Recognition of ribosomal protein eL22 by a small helical binder

The binder covers a surface of microsporidian eL22, a protein of the large ribosomal subunit, made of one helical face and the loops beside it. A tryptophan lies in the middle, with lysines, arginines and glycines around it.

Target sequence: MTAASEKTTRRFTIDCTKPASDSLISPSDLGAFLQQKIKCYTGKKEKLLHINANGNIVEVDVTGGFIGKQGLKWQIGRFLHMKKLRAFIKIFAQGLDGFELRYINVEEGKEE

Starting binder, 63 residues: EYRDFESEESFYEIVYAVVQDIADGDMDFEEAIEILRDFVDDEDDFRYIVQLIQYILEERRNQ

Computed backbone of the complex, before any changes:
């Protein structure tokens, strides 16, 4: 490897705690969906994309920057649509490289 | 979080993702717009992204 050309790895996180605790989403299923649907045009996906469901948090490691936060958000939205959960779950930004899946309509709370 | 999109390059990232999914037959344009509507809160951003998607799909039709 050449030091001047070394690719960097960027970690995205998807916090599924709320819907996973209600058994609406399986973090491993989301991870498998993302592994299948994310395309890598610049190299071998098996080397450049690593996804791990660490409890209720899906960790997406992208080496070489071939997908960014917006592309990942879109694929998460596709997953929610396929599961018919879009009416219940919204994707919120959580920090620079993170997402949180939260319920849209919270009857118990105020100011949602 | 300050905004969903940080640059025009970010707009293209989502546009090409959507176009690819339509081209793969995973959804049609109308279904993609439904998903995108919940994805993009800002009306002006939404309209701009939809216009870009329509433009690229039209370009592919005319090849």
């Amino acid at each position: 490897m050449t030091a001047a050309s070394e690719k960097t790895t960027r970690r995205f996180t998807i916090d599924c705690t709320k819907p996973a605790s209600d058994s609406l989403i399986s973090p491993s299923d989301l991870g498998a969906f993302l592994q299948q649907k994310i395309k890598c045009y610049t190299g071998k996906k098996e080397k450049l994309l690593h996804i791990n469901a660490n409890g209720n948090i899906v960790e997406v490691d992208v080496t070489g920057g071939f997908i960014g936060k917006q592309g990942l958000k879109w694929q998460i939205g596709r997953f929610l649509h396929m599961k018919k959960l879009r009416a219940f779950i919204k994707i919120f930004a959580q920090g620079l490289d993170g997402f949180e899946l939260r319920y849209i309509n919270v009857e118990e709370g105020k100011e949602e | 979080e300050y905004r969903d999109f940080e640059s025009e390059e970010s707009f293209y990232e989502i546009v090409y993702a959507v176009v690819q999914d339509i081209a793969d037959g995973d959804m049609d344009f109308e279904e993609a717009i439904e998903i995108l509507r919940d994805f993009v809160d800002d009306e002006d951003d939404f309209r701009y992204i939809v216009q870009l998607i329509q433009y690229i799909l039209e370009e592919r039709r005319n090849q």

None of these binders has been made or assayed, so every structure and binding effect below is a prediction. At the start, the binder's first two helices meet over target W74, and its aspartates pair with target K39, R78, R86 and K90. Each candidate is built from the running best and compared with it.

1. The mutation E13->R, in the binder's first helix, is disfavored by the calculation. The original glutamate hydrogen bonds to the backbone of target G68 and G71 and rests against Q70, where a loop runs into a helix. With arginine, no reliable bound arrangement emerges. Backbone NH groups at the start of a helix welcome a carboxylate, so a long, positive hydrogen-bond donor is probably a poor partner here.

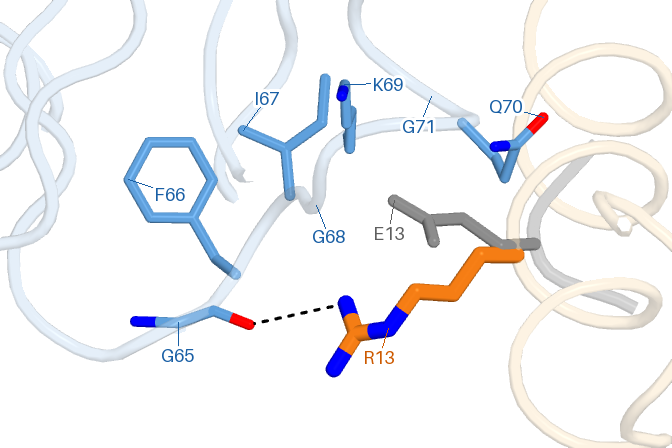
Binder mutation E13->R near target G68, Q70 and G71, with the old side chain gray, the new one orange and target residues blue. In every panel, a dashed line is a polar contact in that particular model; the description keeps to bonds found in a majority of the models.

2. With E13->H, predicted affinity falls. The binder's placement is again uncertain, so no new contacts can be assigned. Histidine can accept a hydrogen bond, but its mostly neutral ring is unlikely to reproduce the glutamate's bonds to target G68 and G71.

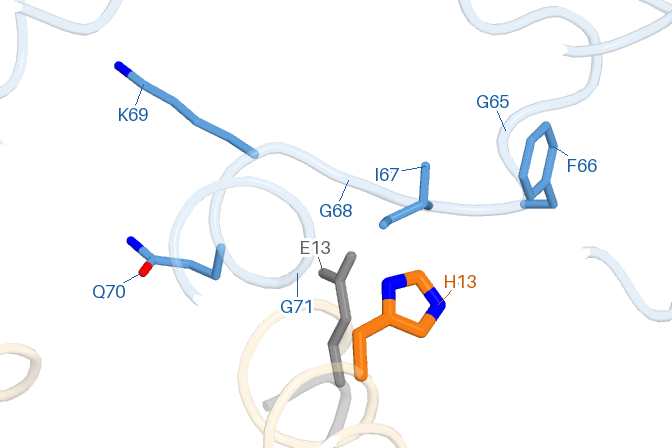
Binder mutation E13->H beside the target stretch from G65 to G71.

3. F5->N, in the binder's opening loop, leaves computed binding about level. Phenylalanine lies against target Q70, whereas asparagine makes no lasting contact. Elsewhere, binder S10 reaches Q70 and binder F39 meets target G77, while binder D41 loses its salt bridge to target K90. The aromatic contact appears dispensable, and the starting design remains the running best.

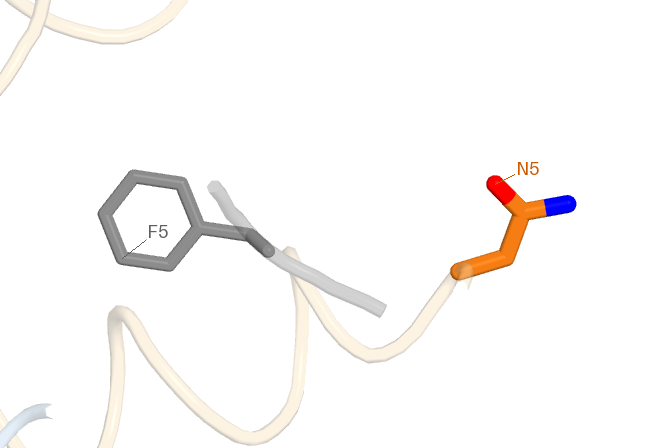
Binder mutation F5->N, with the old binder overlaid on the new pose and no target residue near enough to draw.

4. I14->L in the first helix and E34->D in the second are together computed to be favorable. Isoleucine only grazes target Q70 and W74, but leucine, branching one carbon farther out, settles against the W74 ring. Position 34 stays marginal: glutamate brushes target H81 and R86, and aspartate only R86. The new hydrophobic contact is a plausible cause, though this pair alone cannot separate the effects. Both mutations enter the running best.

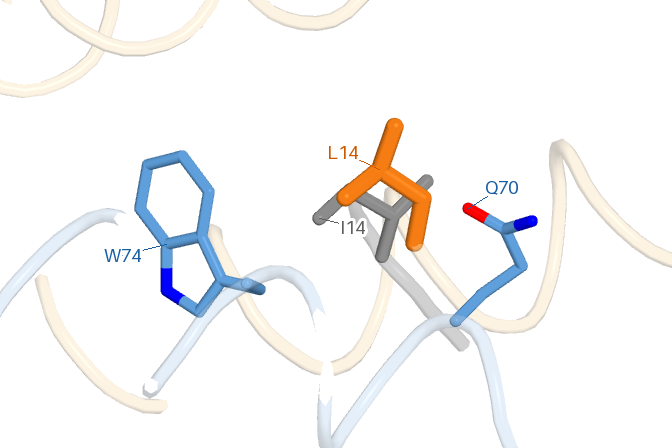
Binder mutation I14->L with target Q70 and W74.

5. Computed binding goes down with E13->N. The glutamate's bonds to the backbone of target G68 and G71 give way to a complex that cannot be modelled with confidence. Asparagine is polar but shorter and uncharged. Taken with arginine and histidine, it suggests that the site needs an anionic acceptor with sufficient reach.

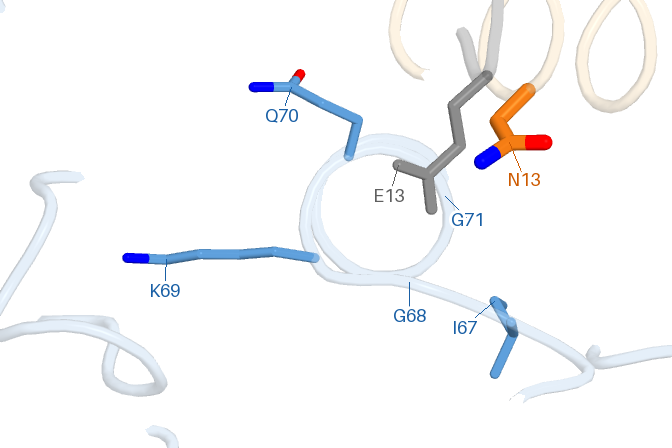
Binder mutation E13->N near target G68, Q70 and G71.

6. D21->Y, in the first helix, is strongly disfavored by the calculation. In the running best, this aspartate forms salt bridges with target K39 and R78 and hydrogen bonds with W74 and Q75. The tyrosine variant finds no dependable binding position. A large neutral ring cannot balance the two positive charges and probably crowds a site suited to a compact carboxylate.

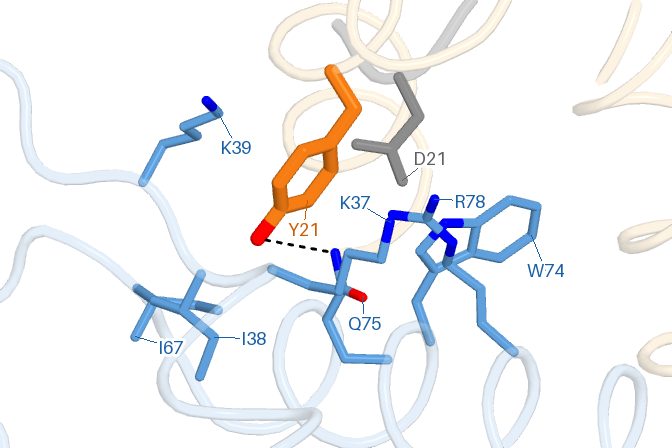
Binder mutation D21->Y among target K39, W74, Q75 and R78.

7. The reversal D34->E makes no real difference to predicted affinity. Aspartate skims target R86, and glutamate skims H81 instead. Since either acid serves, the gain in candidate 4 most likely comes from I14->L. The running best keeps D34.

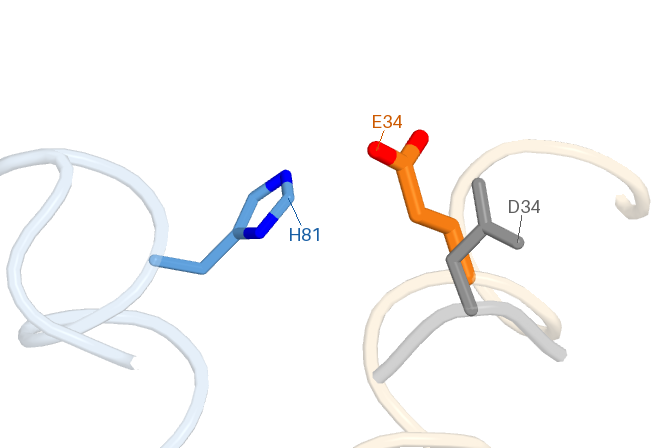
Binder mutation D34->E with target H81.

8. Predicted affinity rises with Q20->D, in the first helix. Glutamine hydrogen bonds to target Y41. Aspartate instead lies against that ring and gains a backbone hydrogen bond with target K39, while binder L14 picks up a contact with target Q70. The shorter side chain may fit this loop more closely, and its charge should suit the basic surroundings. The mutation joins the running best.

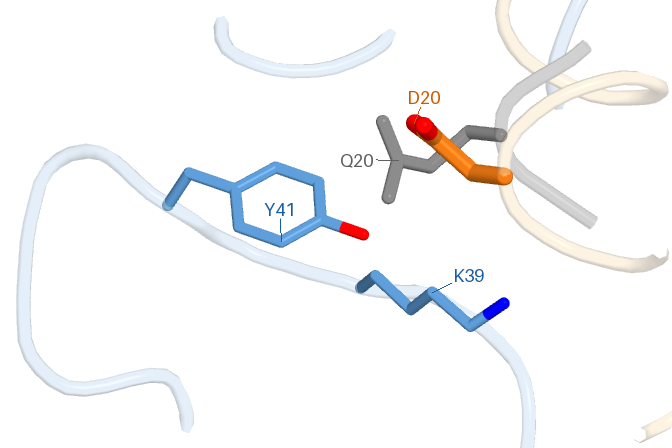
Binder mutation Q20->D with target K39 and Y41.

9. When E9->R and A17->Q are combined in the first helix, computed binding goes down sharply. Beforehand, E9 has no stable contact and A17 sits against target W74; afterward, the binder cannot be placed reliably. Glutamine may be too large and polar for the alanine's space, and arginine brings positive charge toward a basic surface. Either could contribute.

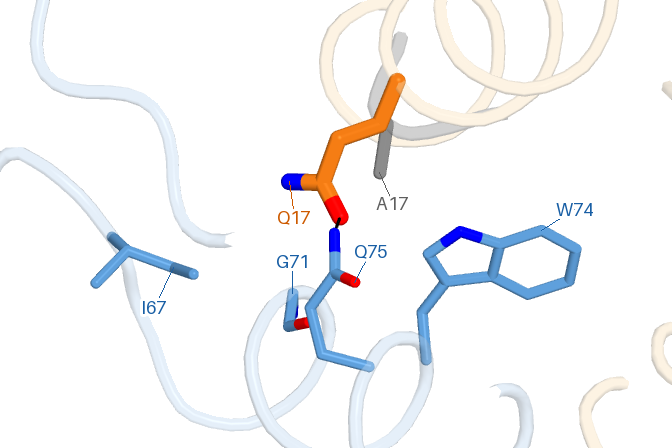
Binder mutation A17->Q near target I67, G71, W74 and Q75.

10. E13->H, now made in a binder carrying L14, D20 and D34, is computed to be highly unfavorable. Once more the glutamate's hold on target G68 and G71 is removed and no trustworthy pose results. The gains elsewhere evidently do not make up for that carboxylate.

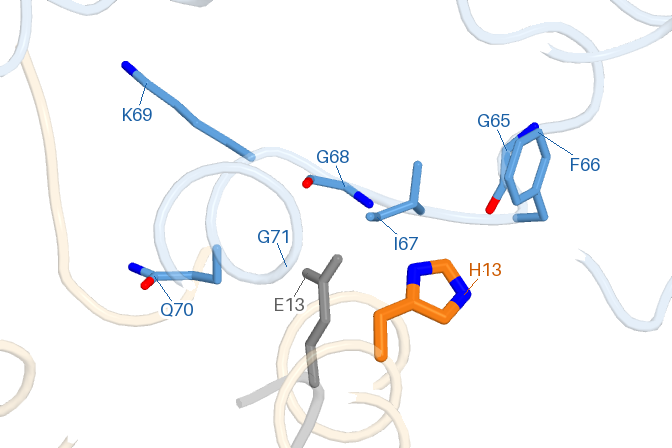
Binder mutation E13->H near target G68, Q70 and G71.

11. Pairing E13->H with L52->R, in the third helix, makes predicted affinity fall steeply. Histidine only brushes target G68 and G71, without the glutamate's hydrogen bonds. Neither residue at position 52 engages the target steadily. Binder D4 gains a backbone hydrogen bond with target Q70 and a salt bridge with K73, but these do not compensate. Histidine alone is enough for a large loss, so the arginine's own effect is unclear.

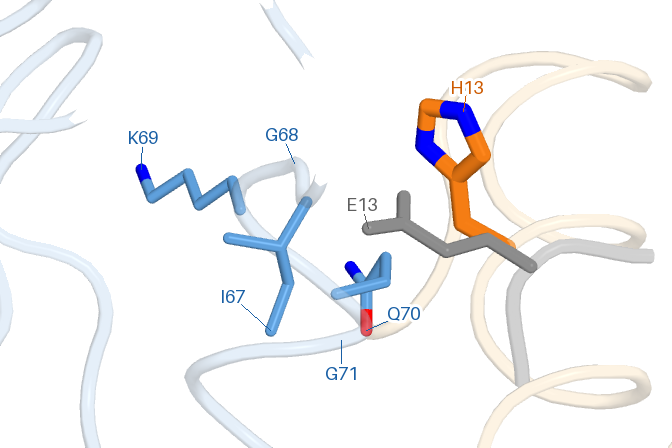
Binder mutation E13->H with target residues I67 through G71.

12. The calculation is essentially indifferent to D26->E, in the loop after the first helix. Aspartate pairs with target K39 and R78; the longer glutamate keeps R78 and trades K39 for K37. With several flexible basic side chains in reach, the acid's length seems to matter little. D26 stays.

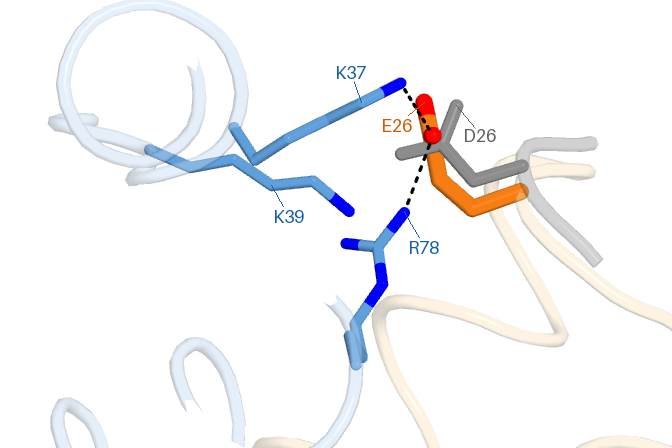
Binder mutation D26->E with target K37, K39 and R78.

13. A17->M with D38->F, in the first and second helices respectively, is computed to be unfavorable. Methionine extends the alanine's contact with target W74 to I67 and G71. Phenylalanine still lies against target R86 but gives up the aspartate's salt bridge. The cost could come from that lost charge pair, from crowding at position 17, or from both.

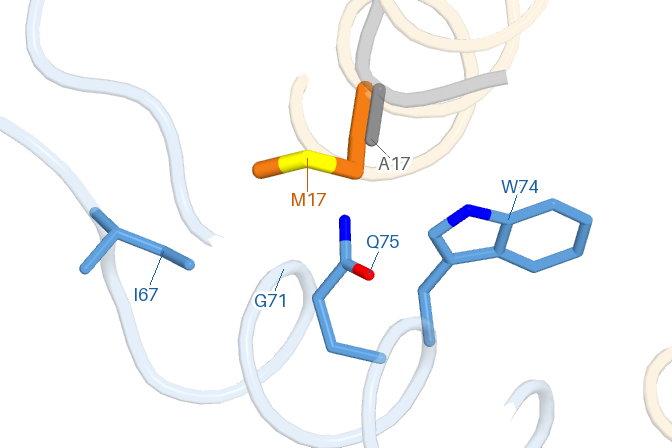
Binder mutation A17->M near target I67, G71, W74 and Q75.

14. Predicted affinity falls a long way with V18->E in the first helix and D38->E in the second. Valine normally touches target W74 and aspartate pairs with target R86, but the double mutant has no well-defined bound position. Burying a charge beside the tryptophan is the likelier problem, since D38->E retains an acid, although neither mutation is examined alone.

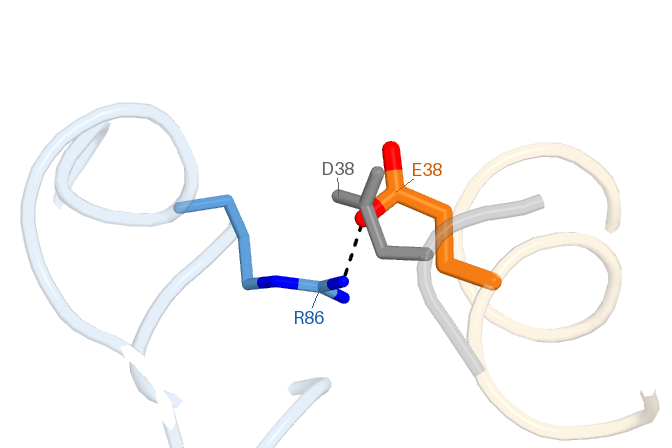
Binder mutation D38->E with target R86.

15. On its own, E9->R is disfavored by the calculation. Neither side chain makes a persistent target contact, so the contacts offer no explanation; longer-range repulsion from the basic surface is one possibility. The loss is smaller than in candidate 9, which suggests that A17->Q adds a penalty there.

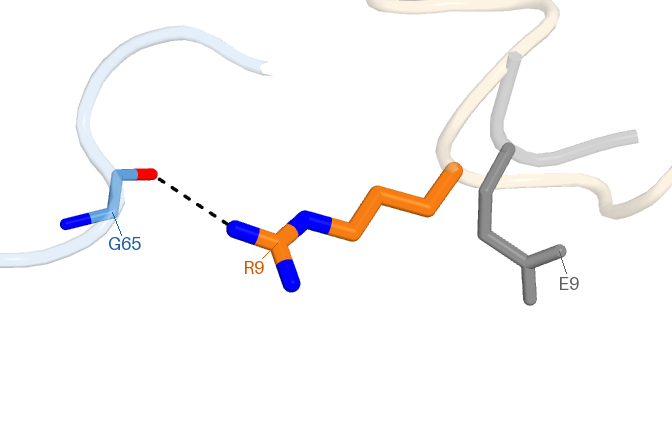
Binder mutation E9->R with target G65.

16. Computed binding holds roughly steady with F39->M, in the second helix. Methionine preserves the phenylalanine's contacts with target K73 and W74 but misses G77, and binder L14 loses touch with target Q70. Hydrophobic bulk appears sufficient here without an aromatic ring. The running best retains F39.

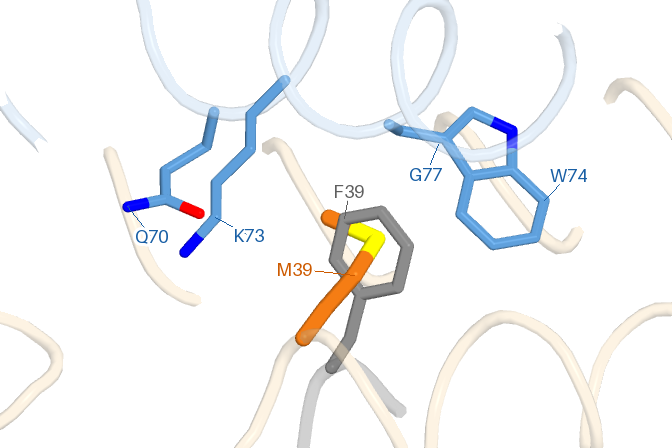
Binder mutation F39->M near target Q70, K73, W74 and G77.

17. I35->L, in the second helix, is strongly favored by the calculation. Isoleucine touches target W74 and H81; leucine keeps both and also reaches G77, R78 and R86. Its branched tip probably fills the hollow left by the glycine more fully. The gain comes even though binder F5, M27 and D38 lose their packing against target Q70, W74 and R86, respectively. This candidate becomes the running best.

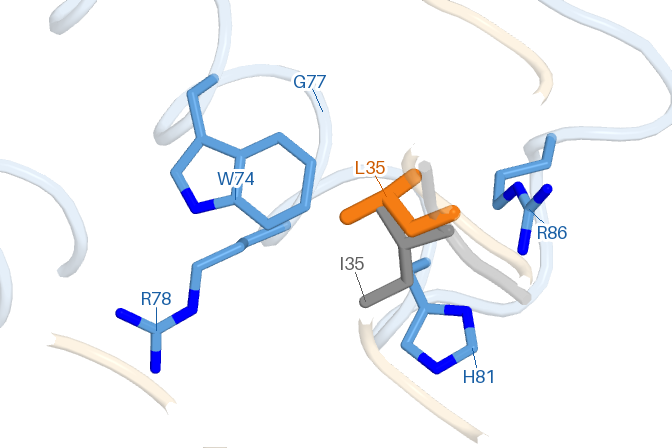
Binder mutation I35->L among target W74, G77, R78, H81 and R86.

The best design overall carries I14->L, Q20->D, E34->D and I35->L. Its predicted binding is far stronger than that of the starting binder, and its interface is modelled with confidence.

Final sequence: EYRDFESEESFYELVYAVVDDIADGDMDFEEAIDLLRDFVDDEDDFRYIVQLIQYILEERRNQ

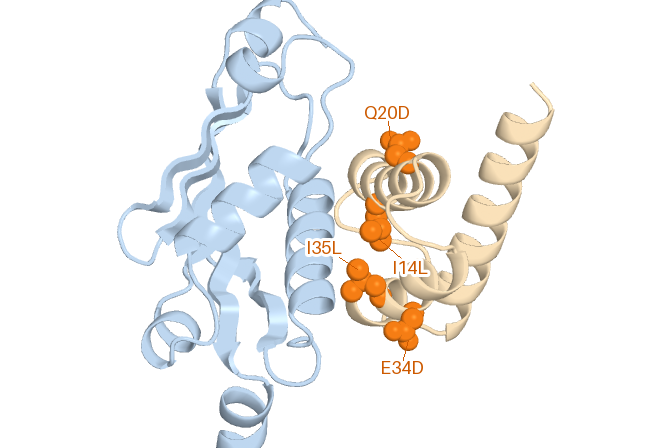
The whole final complex, with the target pale blue, the binder pale orange and the side chains that differ from the start as orange spheres.

For this target, the predictions favor a hydrophobic patch bordered by acids. Binder L14, A17, V18, L35, L36 and F39 cover target W74. Leucine is preferred over isoleucine at position 35 and probably at 14, while position 39 also accepts methionine. Positions 17 and 18 seem best kept small and nonpolar, though that evidence comes from paired mutations.

At the border, the predictions favor binder E13 against the backbone of target G68 and G71, D21 between target K39 and R78, and D20 beside the target loop bearing K39 and Y41. Binder D24 and D26 add salt bridges on that side, D34 and D38 pair with target R86, and binder E31 hydrogen bonds to target H81. Either acid serves at positions 26 and 34. The changes to avoid are arginine, histidine or asparagine at position 13, tyrosine at 21, arginine at 9 and, probably, a buried charge next to target W74.